The target is Lipocalin-like domain-containing protein, from Flavobacteriaceae.

Target sequence: MIQKLQKITTLLVLMMVLSGCTNNPEDYLEHLEGYWEIERVILNDGSTKEYSYNDTVDFISLEDSQTGIRKKMKPNFMGTFETSKDAENFTIKIENDSMNVYYKTPFDTWKETVLLATKNQLKVINKNNAIFLYKRYKPININ

Starting nanobody, numbered sequentially along the chain: QVQLQESGGGLVQPGGSLRLSCAASGTILGFYEMGWYRQAPGKERELVASIKPGGRKKYAESVEGRFTISRDNVKNTLYLQMNSLKPEDTAMYYCRDEDSDSWGQGTQVTVSS

Computed backbone of the complex, before any changes:
């Protein structure tokens, strides 16, 4: 009786701690927008590719809490970007406590899952289990 | 070092208007989320308005419809247009770079008859 109660109490405490320490996917919405620079790709086999310089960055903009666009852009020395006419529309769905980003073109759809989104870091995983780590774009300081 | 300098505060009668400016250096404000905050005496600092890099804006309920946040990326300056001012808008107003967590020193807005 006492050992059963101690085990139940210990399990309840563990559940409370786990619930209180998890990241909430809805918090990622506050950080998705802006200019992102690819830093690292981790492939399914664990091999990695590091990026120290990039010709382009990804721009993410939300129309509302569920829809937005993503564009590739090229920075210039004036601190602005050459924009592309082409943009990928996406829809965000929170499913099973995961933030899924569904991209749509006229001929195709695909999904990425956001693993982390903070002020300075964006981590996503695709269907092939490749993990893409982005950092918030910081132009070379010329001031 | 990100530096933010607010200006445009002052004394104004109820129903009046003011335009606050925040000049930025050490950053390119168009790349980051920017915000206006205010702090009235005896109260906590509160978000008034914010603008995302793509131009999406958010407002506190108490100022929506009266205040407009905007930016000029050529001048690297953030603005807050404040219309239909009320005594409750009296506060120190601060510009913030949400990426670096940098603050300006503030500009006083006083709405009094």
């Amino acid at each position: 009786m006492i050992q059963k109660l101690q085990k139940i109490t210990t399990l309840l405490v563990l559940m409370m701690v786990l619930s209180g320490c998890t990241n909430n996917p809805e918090d990622y919405l506050e950080h998705l927008e802006g200019y992102w620079e690819i830093e690292r790709v981790i492939l399914n086999d664990g091999s990695t590719k590091e990026y120290s310089y990039n010709d382009t960055v990804d721009f993410i903009s939300l129309e509302d809490s569920q829809t937005g666009i993503r564009k590739k852009m090229k920075p210039n020395f004036m601190g602005t970007f050459e924009t592309s006419k082409d943009a990928e529309n996406f829809t965000i769905k929170i499913e099973n406590d995961s933030m899924n980003v569904y991209y749509k073109t006229p001929f195709d759809t695909w999904k990425e899952t956001v693993l982390l989104a903070t002020k300075n870091q964006l981590k996503v995983i695709n269907k092939n289990n490749a993990i893409f780590l982005y950092k918030r774009y910081k132009p070379i300081n010329i001031n | 070092q990100v530096q933010l300098q607010e200006s445009g505060g002052g004394l104004v009668q109820p129903g009046g208007s003011l335009r606050l400016s925040c000049a930025a250096s050490g950053t390119i404000l168009g790349f980051y989320e920017m915000g206006w905050y205010r702090q009235a005496p005896g109260k906590e600092r509160e978000l008034v308005a914010s603008i995302k890099p793509g131009g999406r804006k958010k407002y506190a309920e108490s100022v929506e419809g009266r205040f407009t946040i905007s930016r000029d990326n050529v001048k690297n300056t953030l603005y807050l247009q404040m219309n239909s001012l009320k005594p409750e808008d009296t506060a120190m107003y601060y510009c913030r770079d949400e990426d670096s967590d940098s603050w300006g020193q503030g500009t006083q807005v006083t709405v009094s008859s």

All structures and changes in binding described here are computed rather than measured.

## Position 99

The binder's D99, in CDR3, forms a salt bridge with target K138. How does D to N at position 99 affect the bound state?

It is predicted to be stabilised, and this candidate becomes the running best. N99 only grazes target K119, N120 and R136. A neutral residue may suit this spot, though the contacts don't explain the gain.

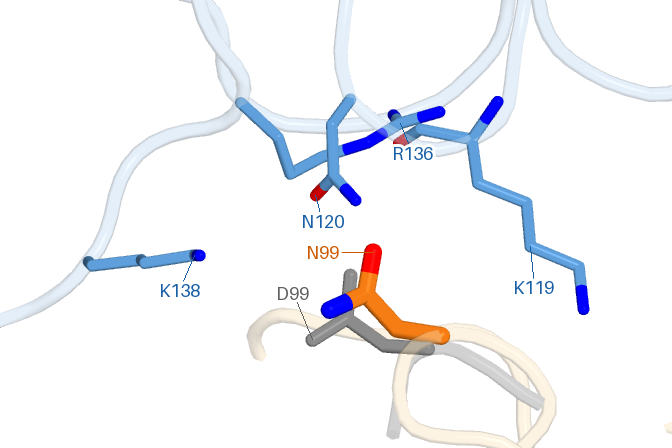
D to N at position 99, with the old side chain gray, the new one orange, and target K119, N120, R136 and K138 blue. In every panel, a dashed line is a polar contact in that particular model; only those that persist from model to model count as bonds in the text.

## Positions 33, 52 and 99

Binder E33 grazes target E30, while K52 hydrogen-bonds to that residue's backbone and lies against target E33. N99 makes only light contact. Are E to P at position 33, K to G at 52 and N to D at 99 together enhancing, neutral or detrimental?

Strongly detrimental to predicted affinity. P33 and G52 make no lasting contact, although D99 regains target K138. Losing the lysine's contacts and undoing the earlier gain may both contribute.

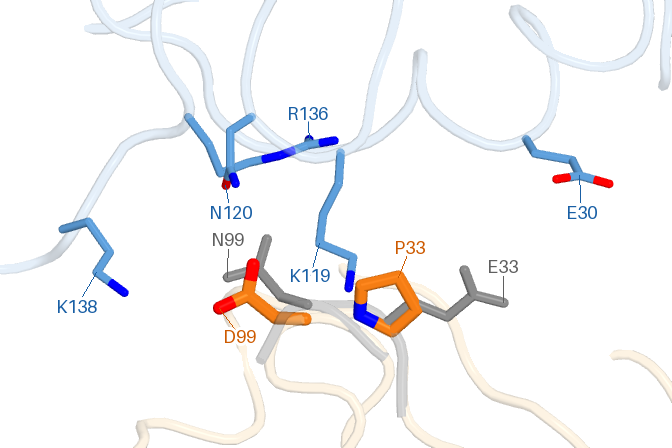
N to D at position 99 and E to P at 33, with target E30, K119 and K138.

## Positions 28, 52 and 56

Binder I28 rests against target G79, P139 and I142, K52 holds target E30 and E33, and R56 pairs with target E33 and touches L62. Do I to V at position 28, K to M at 52 and R to K at 56 affect binding?

They seem to: predicted binding weakens greatly, with no reliable placement of the binder. The swaps look mild, but they shorten a hydrophobic side chain and remove a positive charge beside acidic residues.

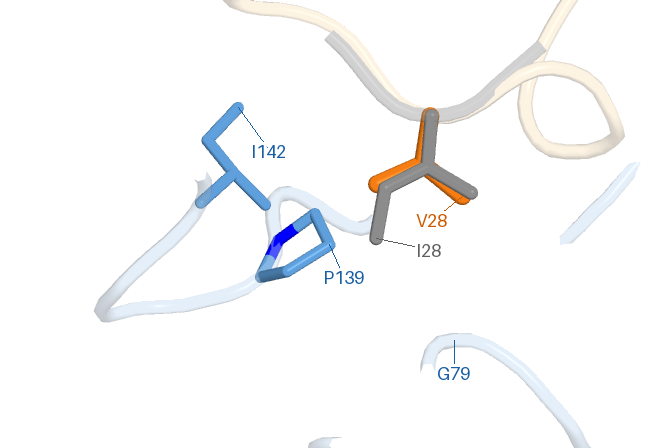
I to V at position 28, overlaid on the earlier pose, with target G79, P139 and I142.

## Position 31

Binder F31 nestles among target Y35, G79, F81, Y137 and P139. With F to D at position 31, does the candidate bind more or less avidly than the running best?

Far less avidly, by prediction, and no convincing complex emerges. This largely aromatic patch probably cannot compensate a carboxylate for the water it must shed.

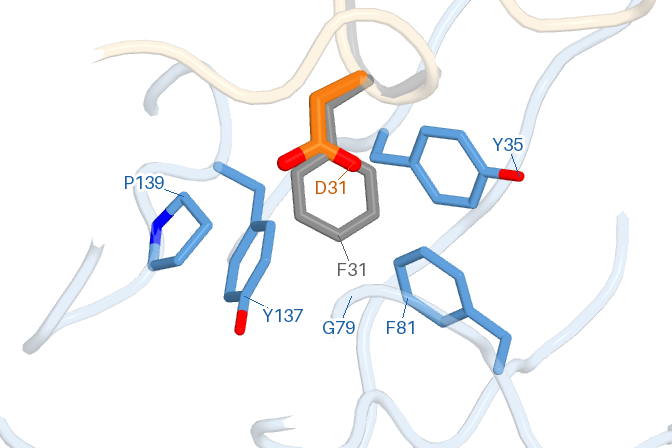
F to D at position 31, overlaid on the earlier pose, with target Y35, F81, Y137 and P139.

## Position 99 again

Binder N99 brushes target K119, N120 and R136. What does N to T at position 99 do to the bound state?

Its computed stability is about the same, so the running best keeps N99. T99 leans on target R136, and either small, neutral polar residue appears acceptable.

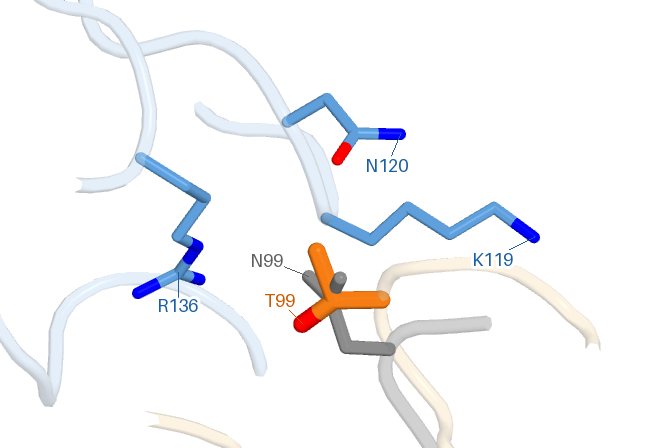
N to T at position 99, with target K119, N120 and R136.

## Position 52

Binder K52 hydrogen-bonds to the backbone of target E30 and lies along target E33. How would you classify K to I at position 52?

Highly detrimental to predicted affinity, leaving the binding mode uncertain. Isoleucine's side chain offers neither a hydrogen bond nor a charge, which probably matters beside two glutamates.

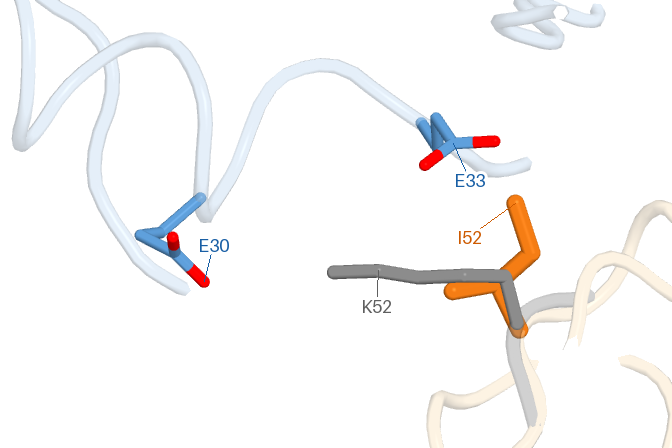
K to I at position 52, overlaid on the earlier pose, with target E30 and E33.

## Positions 28, 30 and 98

Binder I28 contacts target G79, P139 and I142, G30 skims target Y35, and E98 makes a backbone hydrogen bond to target K119. Does binding change with I to W at position 28, G to Y at 30 and E to Q at 98?

Modelled binding weakens sharply, and no dependable pose is found. Two bulky rings may crowd CDR1, but no single swap can be blamed.

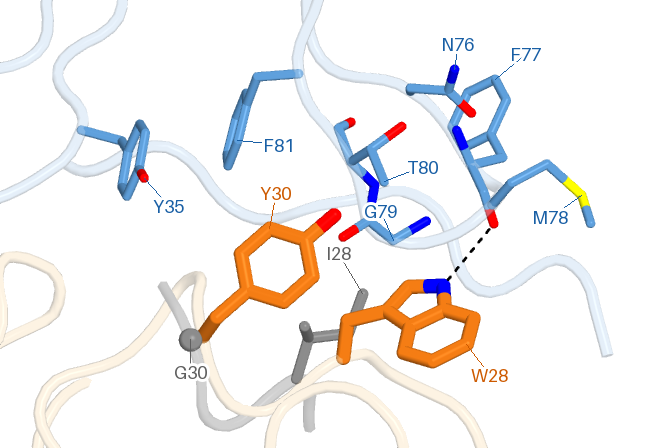
I to W at position 28 and G to Y at 30, with target Y35, G79 and F81.

## Positions 27 and 101

Binder T27 grazes target I142, and D101 forms a salt bridge with target K119. Is binding more or less avid with T to D at position 27 and D to Y at 101?

Much less avid, the prediction says, with no trustworthy structure. Losing the charge pair is a plausible cause, though the new acid at 27 could also hurt.

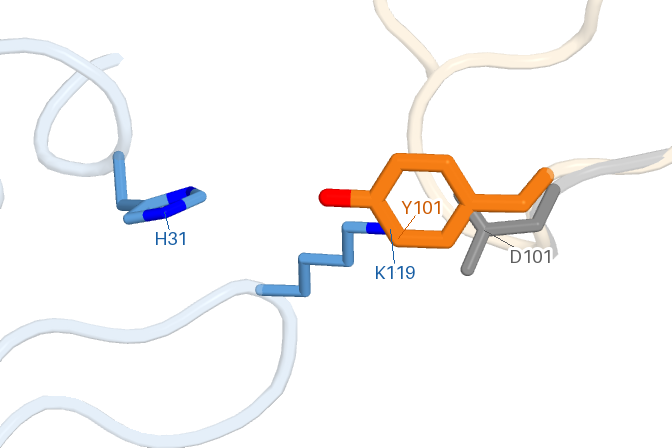
D to Y at position 101, overlaid on the earlier pose, with target H31 and K119.

## Positions 56 and 99

Binder R56 pairs with target E33 and touches L62, while N99 sits lightly by target K119, N120 and R136. How does the bound state respond to R to Y at position 56 and N to W at 99?

It is predicted to be greatly destabilised, and its geometry is unresolved. Tyrosine cannot replace the salt bridge, and tryptophan may be too large for its site.

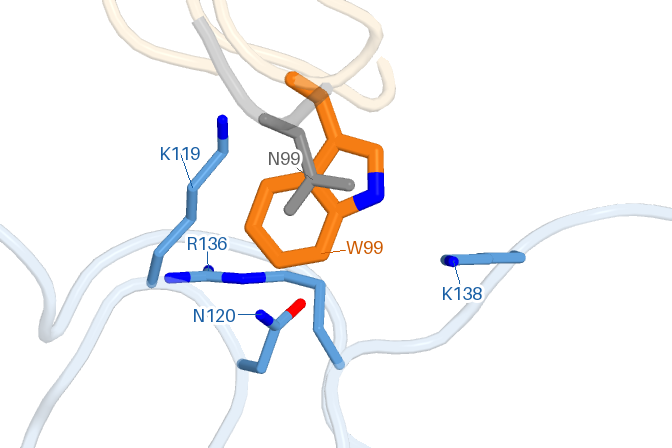
N to W at position 99, with target K119, N120, R136 and K138.

## Positions 30, 54 and 99

Binder G30 skims target Y35, G54 just reaches target F59 and S61, and N99 remains loosely engaged. What is the effect on affinity of G to M at position 30, G to T at 54 and N to T at 99?

Predicted affinity is enhanced, and all three swaps enter the running best. T54 hydrogen-bonds to target E33 and fits against it, F59 and S61. T99 meets target R136 and makes a backbone hydrogen bond to N120, while M30 only skims target Y35. Binder I28 and F31 lose their packing against target G79, as does Y32 against target R136.

Threonine filling space at 54 is an attractive explanation, since T99 alone changed little, but its share is not isolated.

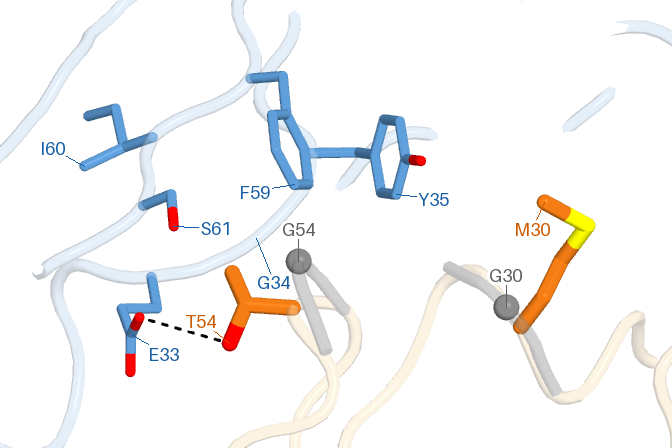
G to T at position 54 and G to M at 30, with target E33, Y35, F59 and S61.

## Positions 27, 53 and 98

Binder P53 sits against target G34 and Y35, while T27 and E98 graze target I142 and K119 respectively. Do T to R at position 27, P to N at 53 and E to L at 98 alter binding?

Apparently so: computed binding is far weaker, without a settled pose. Proline may both shape CDR2 and supply a snug contact, though the other swaps could share the blame.

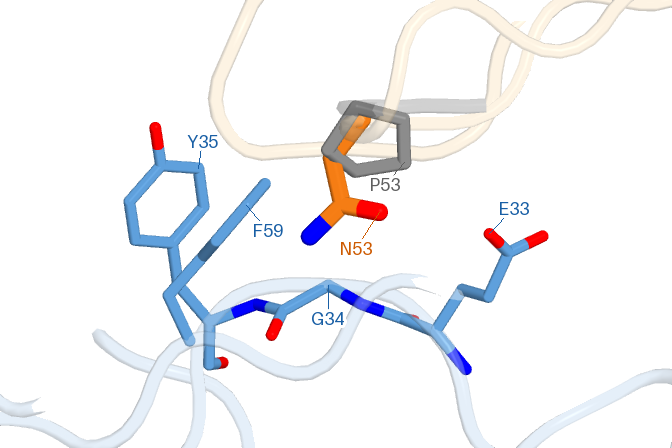
P to N at position 53, overlaid on the earlier pose, with target G34 and Y35.

## Positions 28 and 32

Binder I28 touches target P139, and Y32 lies against target Y137 and hydrogen-bonds to its backbone. With I to L at position 28 and Y to R at 32, does the candidate bind more or less avidly?

Less avidly, as modelled. L28 keeps target P139 and adds F77, but R32 scarcely reaches target Y137 and K138. The lost hydrogen bond, or a positive charge near K138, may contribute, as may leucine's different shape.

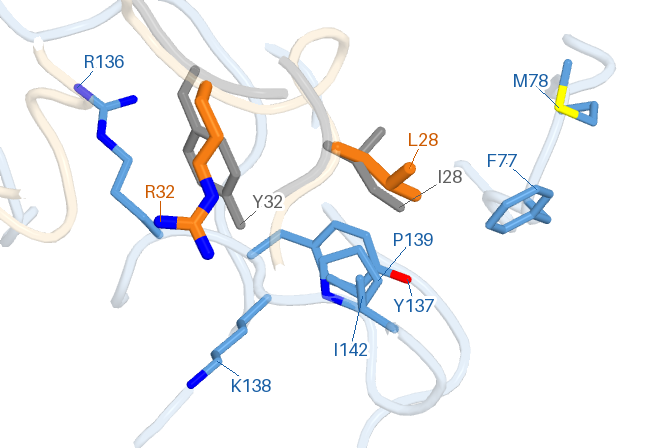
I to L at position 28 and Y to R at 32, with target F77, Y137, K138 and P139.

## Positions 31, 58 and 99

Binder F31 contacts target Y35, Y137 and P139, K58 pairs with target E30, and T99 meets target N120 and R136. What happens to the bound state with F to P at position 31, K to N at 58 and T to D at 99?

It is heavily destabilised in the prediction, and no clear arrangement emerges. Removing an aromatic anchor and a salt bridge together probably costs too much.

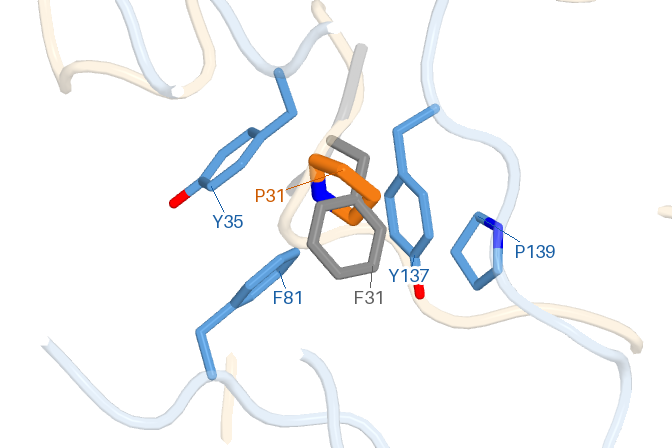
F to P at position 31, with target Y35, F81, Y137 and P139.

## Positions 98 and 100

Binder E98 grazes target K119, and S100 has no persistent contact. Are E to D at position 98 and S to N at 100 enhancing, neutral or detrimental?

Enhancing for predicted affinity, and both join the running best. D98 and N100 only brush target K119 and K138 respectively. Elsewhere, binder M30 gains packing against target F81 and K52 gains a salt bridge with target E30, although binder E33 also nears that acid. The benefit may be indirect, since the local contacts explain little.

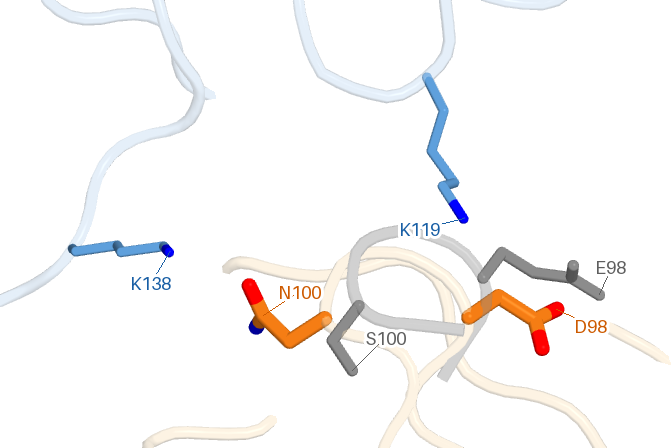
E to D at position 98 and S to N at 100, with target K119 and K138.

## Positions 31, 98 and 101

Binder F31 occupies the aromatic patch, D98 brushes target K119, and D101 pairs with that lysine. Do F to G at position 31, D to L at 98 and D to H at 101 influence binding?

They appear to: predicted binding falls steeply, and the binder cannot be placed with confidence. Likely causes are the vacated patch and the loss of acids near target K119.

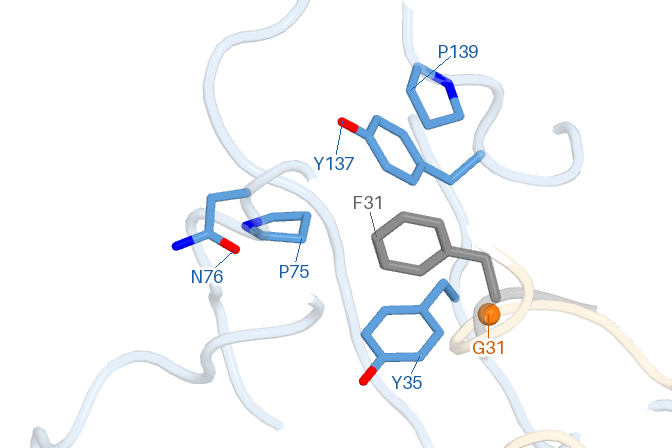
F to G at position 31, overlaid on the earlier pose, with target Y35, Y137 and P139.

## Positions 26, 27 and 98

Binder G26 and T27 make no lasting contact, and D98 just reaches target K119. Is binding more or less avid after G to Q at position 26, T to N at 27 and D to P at 98?

It is expected to be far less avid, with no credible pose. Lost contacts don't explain this, but removing a glycine or adding a proline may distort the loops.

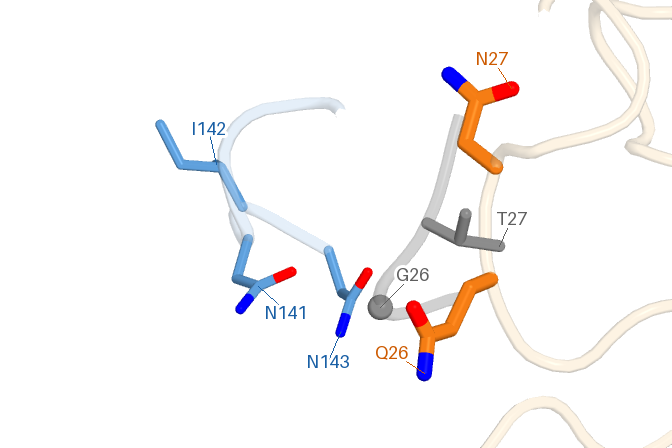
G to Q at position 26 and T to N at 27, with target N141, I142 and N143.

## Positions 28 and 30

Binder I28 rests on target P139, and M30 on target G79 and F81. How would you characterise the bound state after I to L at position 28 and M to L at 30?

Destabilised, by prediction. L28 merely grazes target I142, and L30 target Y35. Both remain hydrophobic, which suggests that shape and reach matter here.

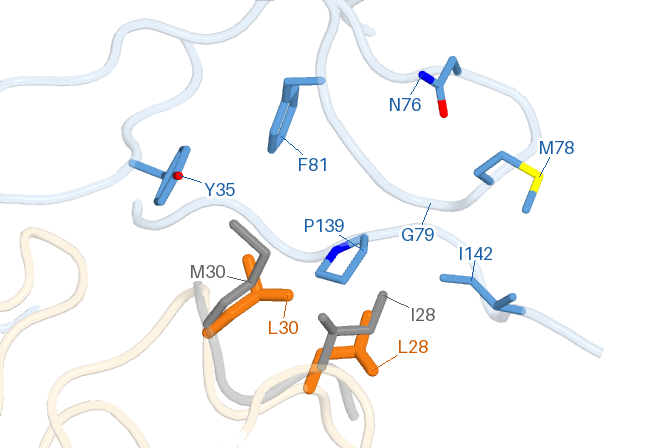
M to L at position 30 and I to L at 28, with target Y35, G79, F81, P139 and I142.

## Position 31 again

Binder F31 lies against target Y35, Y137 and P139. How would you classify F to E at position 31?

Severely detrimental to computed affinity, with no well-defined complex. Glutamate reaches further than aspartate, but its charge seems just as unwelcome among these rings.

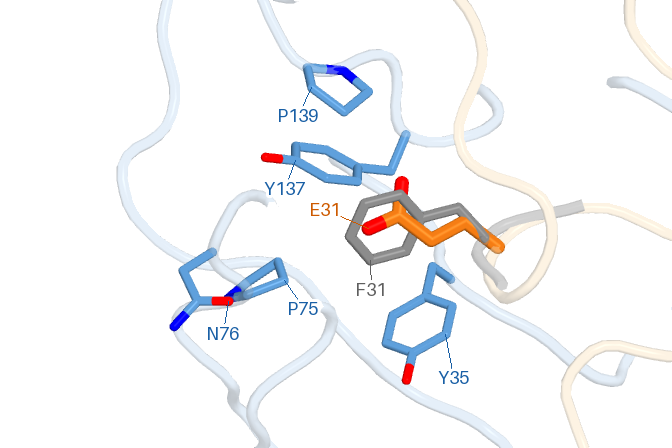
F to E at position 31, overlaid on the earlier pose, with target Y35, Y137 and P139.

## What the predictions favour

The best design overall carries five swaps: G to M at position 30, G to T at 54, E to D at 98, D to T at 99 (by way of N) and S to N at 100. It is predicted to bind far better than the start, with a confidently modelled interface.

Final sequence: QVQLQESGGGLVQPGGSLRLSCAASGTILMFYEMGWYRQAPGKERELVASIKPTGRKKYAESVEGRFTISRDNVKNTLYLQMNSLKPEDTAMYYCRDDTNDSWGQGTQVTVSS

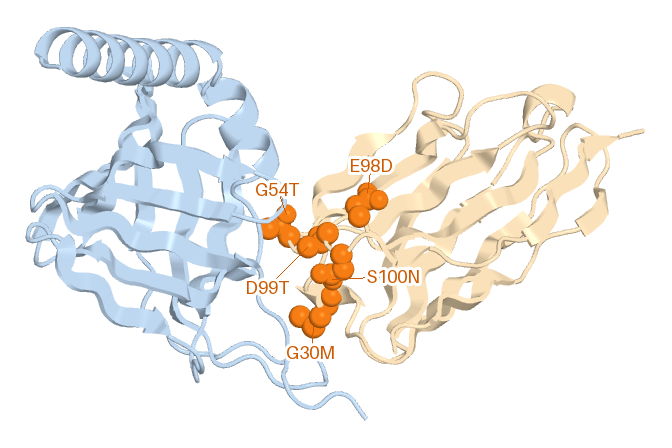
The final complex, with the target pale blue, the binder pale orange and the side chains that differ from the start as orange spheres.

In CDR1, the predictions favour an aromatic F31 against target Y35, Y137 and P139. Around it, they favour hydrophobic I28 on target P139, flexible M30 on target G79 and F81, and Y32 hydrogen-bonding to the backbone of target Y137.

In CDR2, they favour positive K52, R56 and K58 facing target E30 and E33, with compact P53 and hydroxyl-bearing T54 fitting alongside. In CDR3, they favour a small neutral residue at 99, the D98 and N100 pair, and acidic D101 opposite target K119.

The clearest things to avoid, shown by single swaps, are an acid at 31 and a hydrophobic replacement such as isoleucine at 52. Evidence from combined swaps is less specific, but it argues against bulky rings at 28, 30 and 99, breaking the salt bridges at 56, 58 and 101, and adding or removing loop prolines.